The target is a bacterial SHSP domain-containing protein.

Target sequence: MTTPQQQEMPIIPYDIYESPQELVLFLPLGGVKKESLTLSIKDYKLVIRGERAQPILKDNLIPIKESCYRGPIHQEIDLPPQVYFDKIHSKLSPDNTLQVIVPKALIPEKIALEVEYDAG

Starting minibinder sequence: GPVPNLDLPPKEMLEYLKEAIKNPKPGEIPIPIVAEEDYTEEQFKELKELVPKYLRALMRANKEAEEAAQ

Predicted structure:
Amino acid sequence: MTTPQQQEMPIIPYDIYESPQELVLFLPLGGVKKESLTLSIKDYKLVIRGERAQPILKDNLIPIKESCYRGPIHQEIDLPPQVYFDKIHSKLSPDNTLQVIVPKALIPEKIALEVEYDAG
Amino acid sequence: GPVPNLDLPPKEMLEYLKEAIKNPKPGEIPIPIVAEEDYTEEQFKELKELVPKYLRALMRANKEAEEAAQ
Repeated sequence: MTTPQQQEMPIIPYDIYESPQELVLFLPLGGVKKESLTLSIKDYKLVIRGERAQPILKDNLIPIKESCYRGPIHQEIDLPPQVYFDKIHSKLSPDNTLQVIVPKALIPEKIALEVEYDAG
Repeated sequence: GPVPNLDLPPKEMLEYLKEAIKNPKPGEIPIPIVAEEDYTEEQFKELKELVPKYLRALMRANKEAEEAAQ
């Protein structure tokens, strides 16, 4: 077992769902400051940035266990080929879950037949 | 440079997209974050038309900038 790296920026957990028409990503961003959140495209990757702030604590609280990551968030997500980058859209739910919809490039039936015929 | 947060109210979002289409700048491309429930039916229809135009305009500006650097 390798020694786990401590205090580095963790990978944000996210789920990807797929249909023939699209990929849908769900990223739970609880604790991330909404105004710090950005979603972008760079080098054919999705890039998510934000900041998970320290909680505001009453003066007389002392730490007992602090295992939640606080600080800057930076996640790059590679997308599979044949997606429409110009049709990506996203929304943030009230529970601070970011949903990113990535439509897949549909292969028209006519074009798909031509490709199969040529390869065959 | 820093990527803007594109979680804007509907009117501001539509204005931003229209301006960016007219004057696209190369670089990292911010993606709008949209709460559909905040939009009227007409505003959301316009948004759906503008977002692909916006993304294509910025992608084209990046391609042109890349070609000019070769």

Nothing here is measured in a lab: both the structures and the effects of mutations are computed predictions.

What does N5L + P52R do to the starting binder?

Result: The pair is predicted to weaken binding, so the starting design remains the current lead. In a binder loop, N5 hydrogen-bonds to the backbone of target K34 and L37. Leucine rests against those residues and target T38, but its side chain cannot hydrogen-bond. In the binder's second helix, P52 only grazes target D86, while arginine reaches D86 and K87, putting positive charges close together. Either the missing bonds or the repulsion could be responsible.

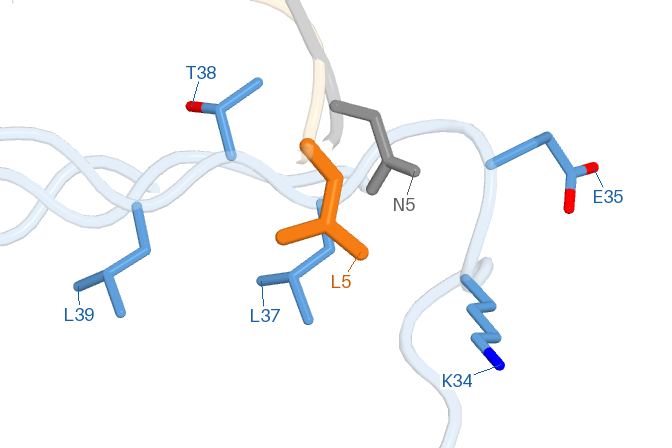
N5L beside target K34, L37 and T38, with the old side chain in gray, the new one in orange and target residues in blue. Here and below, any dashes link polar atoms that lie close in one sampled model; a bond that most other predictions lack is treated as absent in the text.

How does the binder fare with I31F?

Result: It suffers a large predicted loss. Binder loop residue I31 makes a backbone hydrogen bond with target L39 and nestles against L39, S40, I41 and I88. The variant cannot be placed reliably on the target, perhaps because the rigid ring is too bulky for this site.

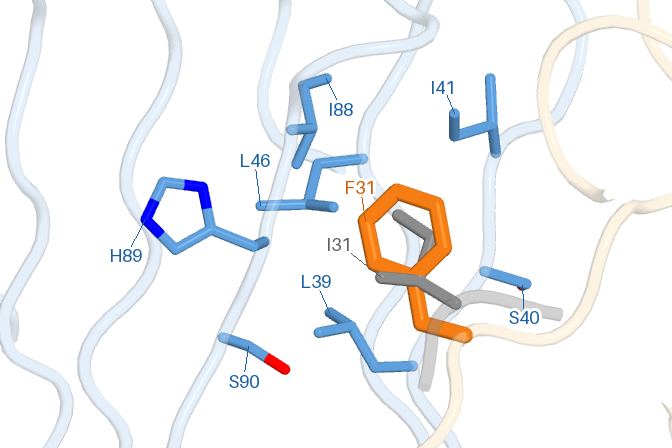
I31F with target L39, S40, I41 and I88.

What happens with E28L?

Result: Binding is far less likely, by the model. From its loop, binder E28 hydrogen-bonds to target S40 and forms a salt bridge with target R49. Leucine preserves the packing against target S40 and K42 but loses both polar interactions, suggesting that packing alone is insufficient here.

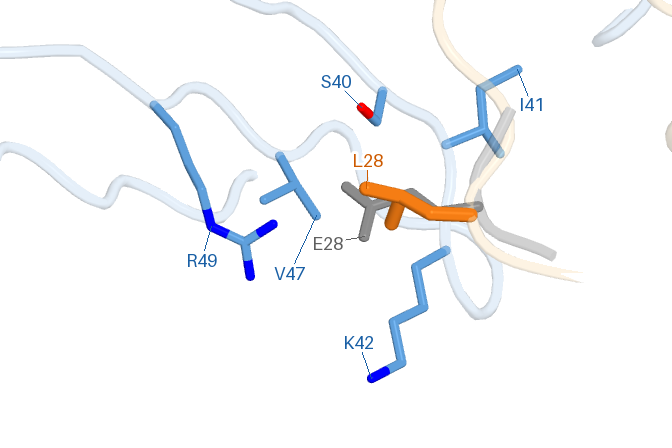
E28L with target S40, K42 and R49.

What is the effect of A35Q + D38E?

Result: The pair is expected to help, and this variant becomes the current lead. Neither loop position has a steady target contact beforehand. Binder Q35 now hydrogen-bonds to target K34, while E38 still has no lasting partner. Nearby, binder I33 gains contact with target T38, binder V34 a backbone hydrogen bond with target L92, and binder E36 packing against target K91. Glutamine's longer, polar side chain may help settle this stretch, though neither mutation is tested alone.

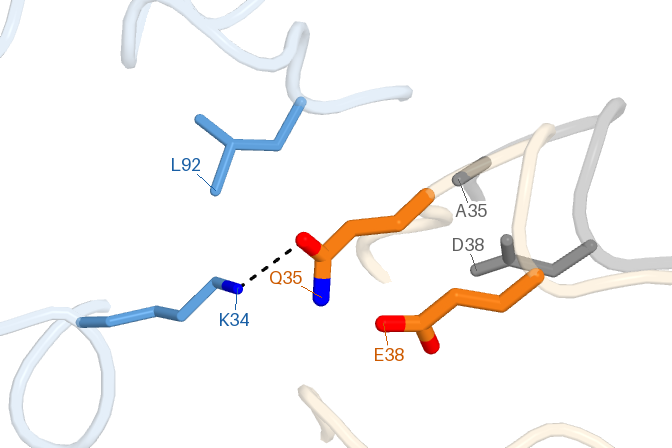
A35Q + D38E with target K34 and L92.

How does the current lead respond to R56E?

Result: The mutation is expected to hurt. In the binder's second helix, R56 lies against target D86 and forms a salt bridge with it. Glutamate gives up both interactions and places a negative charge near the aspartate, which probably repels it. Binder L55 picks up a contact with target I88, evidently too little to compensate.

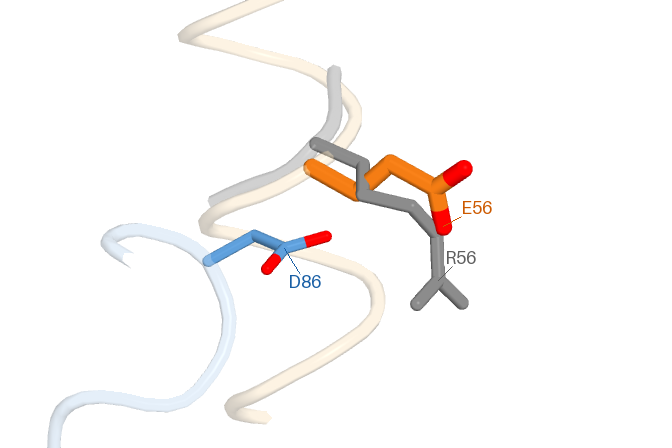
R56E with target D86.

What about L55I + R56K?

Result: The pair is predicted to weaken binding greatly. Both helix positions still touch target D86, and lysine retains the salt bridge, although binder M59 loses its contact with D86. These small differences do not explain so large an effect. Isoleucine suits helices less well than leucine, but its share cannot be separated from that of lysine.

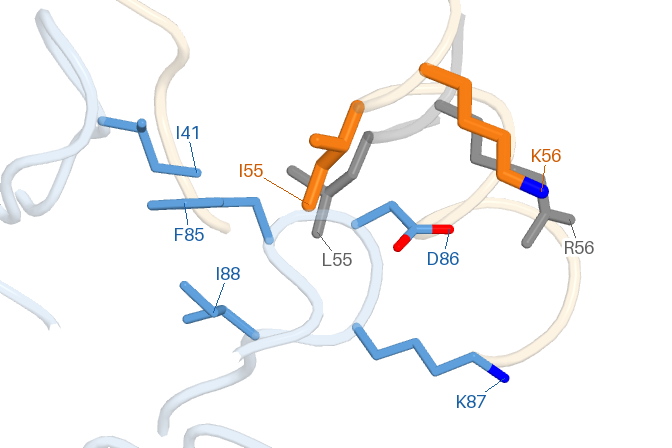
L55I + R56K with target F85, D86 and K87.

What does E28K + E37Q do?

Result: This is a large predicted loss, with no dependable bound structure to inspect. Lysine puts a positive charge where binder E28 pairs with the positive target R49, a plausible cause. Binder loop residue E37 only brushes target P94, and the contribution of its mutation is unknown.

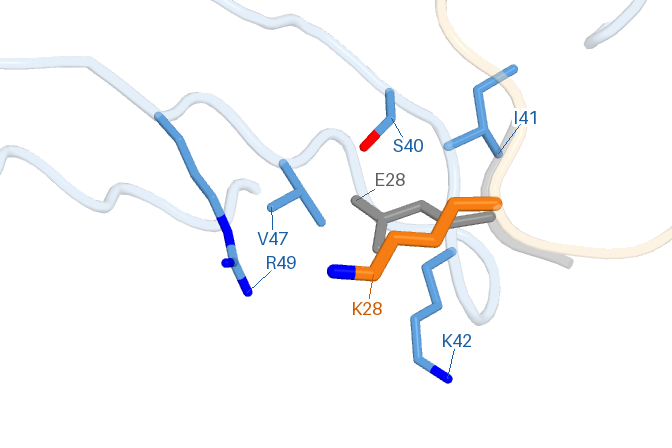
E28K with target S40, K42 and R49.

And E28G + E37V, at the same positions?

Result: These mutations are expected to hurt badly, and again the binder's placement is uncertain. Glycine adds no positive charge, yet it has no side chain to reach target S40 or R49. Losing those interactions may be enough, as E28L suggests, though E37V could also contribute.

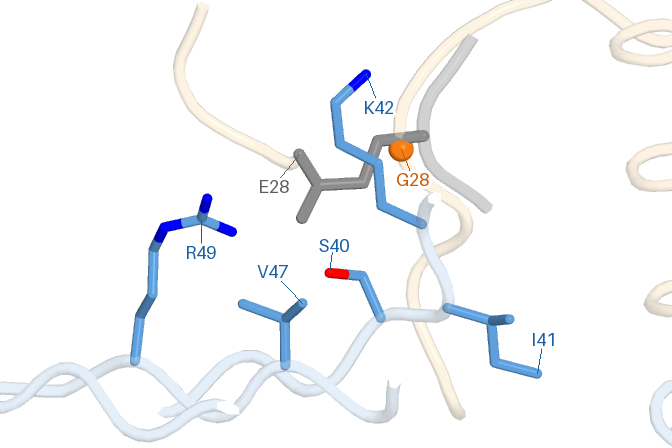
E28G with target S40, K42 and R49.

What follows from E36A?

Result: The variant is much less likely to bind, by the model. In the current lead, loop residue E36 lies along target K91 and forms a salt bridge with it. Alanine, short and uncharged, keeps no steady target contact. Since this is the only mutation, glutamate's reach and charge appear important here.

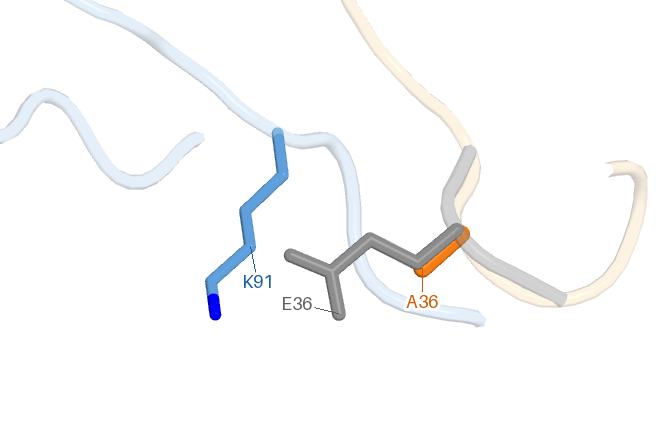
E36A with target K91.

How does V34D affect the binder?

Result: It is predicted to weaken binding sharply. Binder loop residue V34 makes backbone hydrogen bonds with target S90 and L92 and touches K91. Aspartate keeps the S90 bond and K91 contact but loses the L92 bond. Binder E36 also loses its packing and salt bridge with target K91, and binder N5 its packing against target E35. Aspartate favors an extended backbone less than valine does, so it may disturb the alignment of this whole stretch.

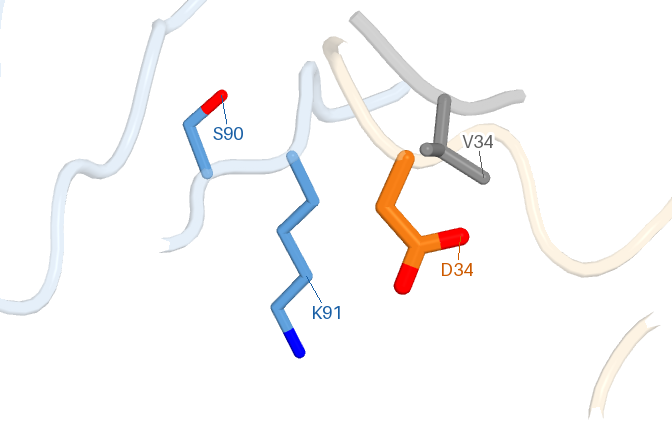
V34D with target S90 and K91, the old binder laid onto the new pose.

What happens with L55H?

Result: The change is a predicted loss. In the second helix, binder L55 touches target D86, and histidine reaches target F85 as well. Contacts shift elsewhere too: binder P32 gains a backbone hydrogen bond with target S90, for example, while binder N5 loses one to the backbone of target E35 and binder E28 stops packing against target S40. The polar ring may change how the binder sits, but the contacts reveal no clear cause.

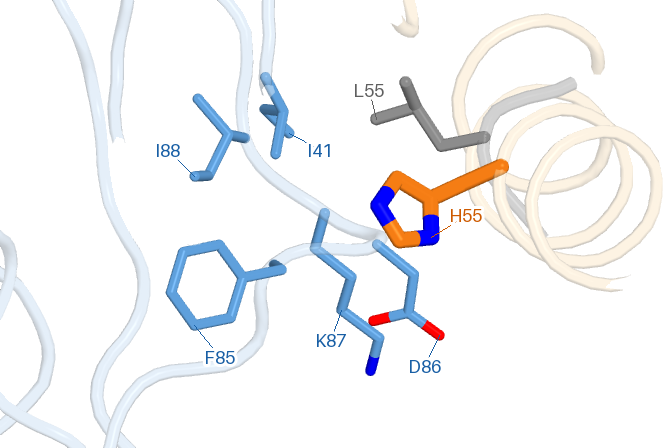
L55H with target F85, D86 and I88.

What is the effect of I29V + R56Y?

Result: Binding becomes less likely, by the model. Valine at binder loop position 29 preserves the backbone hydrogen bond with target I41. Tyrosine still rests on target D86 but cannot form arginine's salt bridge, and binder M59 trades target D86 for I41. Losing the charge pair is a reasonable explanation, consistent with R56E, although I29V may share the blame.

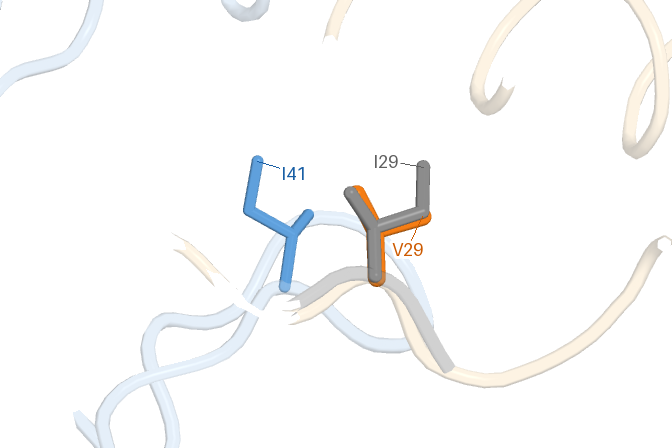
I29V with target I41.

How does the binder fare with E28V?

Result: This mutation is expected to hurt severely. Valine makes neither the hydrogen bond to target S40 nor the salt bridge to target R49, and it only skims S40, I41 and K42. As with leucine, a hydrocarbon side chain seems a poor substitute for glutamate at this polar patch.

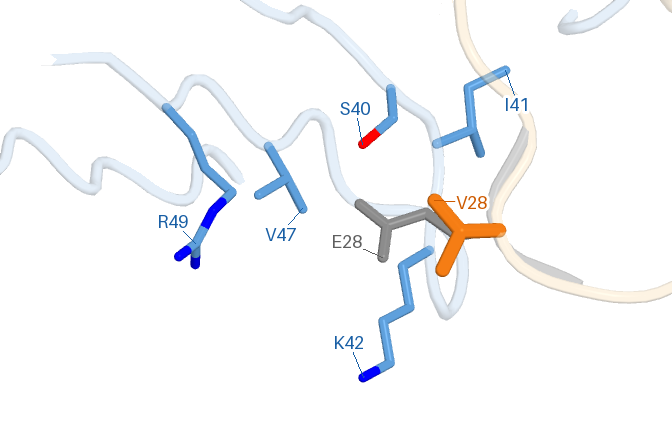
E28V with target S40, I41, K42 and R49.

What about F44L?

Result: It is predicted to strengthen binding and joins A35Q + D38E in the current lead. Position 44 lies in the binder's second helix, where neither phenylalanine nor leucine steadily touches the target. The contacts do not explain the gain, though a change in the binder's internal packing is possible.

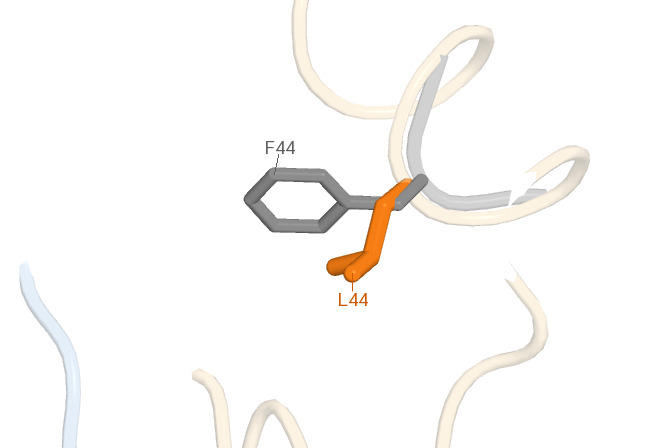
F44L, with no target residue near enough to be drawn.

How does the current lead respond to I29F + I33F?

Result: A large predicted loss follows. In the binder loop, F29 retains the backbone bond with target I41 and adds packing against it. Binder I33 touches target L37, T38, L39 and L98, and phenylalanine keeps all but L98. Next door, binder V34 loses its backbone bonds with target S90 and L92, and binder E36 its packing against target K91. The added bulk may pry this segment from the target strand, but neither ring is tested separately.

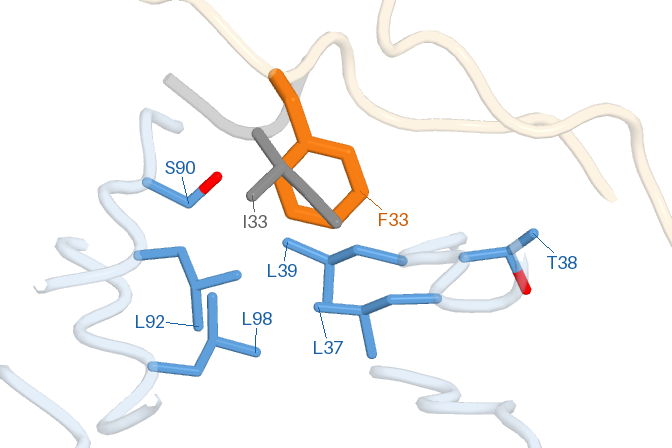
I33F with target L37, T38, L39 and L98.

What does D7L do?

Result: It brings a predicted gain and is carried into the current lead. Binder loop residue D7 hardly reaches target K34, whereas leucine settles against it, while binder I33 gives up its contact with target T38. Lysine has a long hydrocarbon stem beneath its charged tip, which may explain why a nonpolar neighbor serves better than a loosely placed opposite charge.

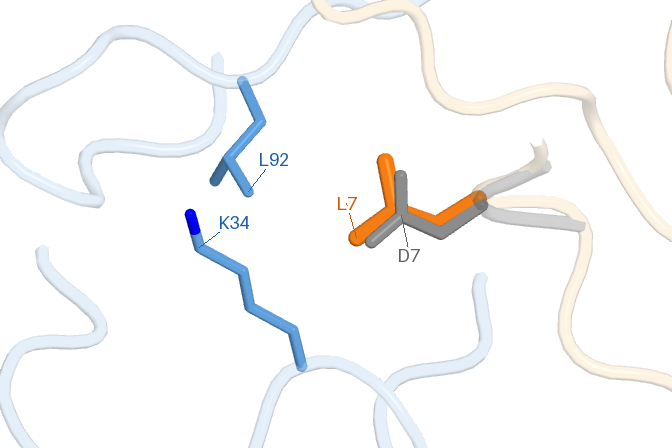
D7L with target K34 and L92.

The best design overall carries D7L + A35Q + D38E + F44L and is far more likely to bind than the starting design, by the model, with a confidently predicted interface.

Final sequence: GPVPNLLLPPKEMLEYLKEAIKNPKPGEIPIPIVQEEEYTEEQLKELKELVPKYLRALMRANKEAEEAAQ

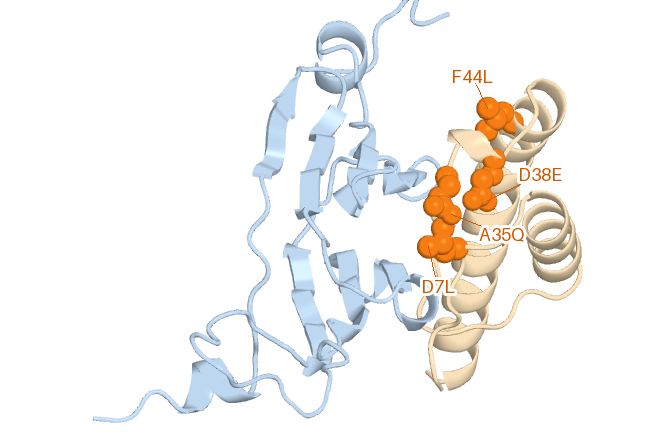
The whole final complex, with the target in pale blue, the binder in pale orange and side chains that differ from the start as orange spheres.

Against this target, the predictions favor an extended binder loop that hydrogen-bonds, backbone to backbone, with the target's strands: binder I29 with target I41, I31 with target L39, and V34 with target S90 and L92. Branched, nonpolar side chains suit this stretch, with binder I31 against target L39, S40 and I41, and binder I33 against target L37, L39 and L98. A glutamate is favored at each end, E28 for target S40 and R49, and E36 for target K91.

Around that core, the predictions favor binder N5 for hydrogen bonds to the target backbone and a leucine at binder position 7 beside target K34. In the second helix, they favor nonpolar L55 and M59 together with positive R56, all gathered on target D86. Binder Q35 and E38 are supported only as a pair, and L44 appears to help without steady target contact.

The predictions argue against replacing binder E28 or E36, placing an acid at binder position 34 or 56, and introducing phenylalanine at 31, or at 29 and 33 together. They also disfavor L55H and even the conservative L55I + R56K, so keeping the same kind of side chain does not guarantee the same predicted binding.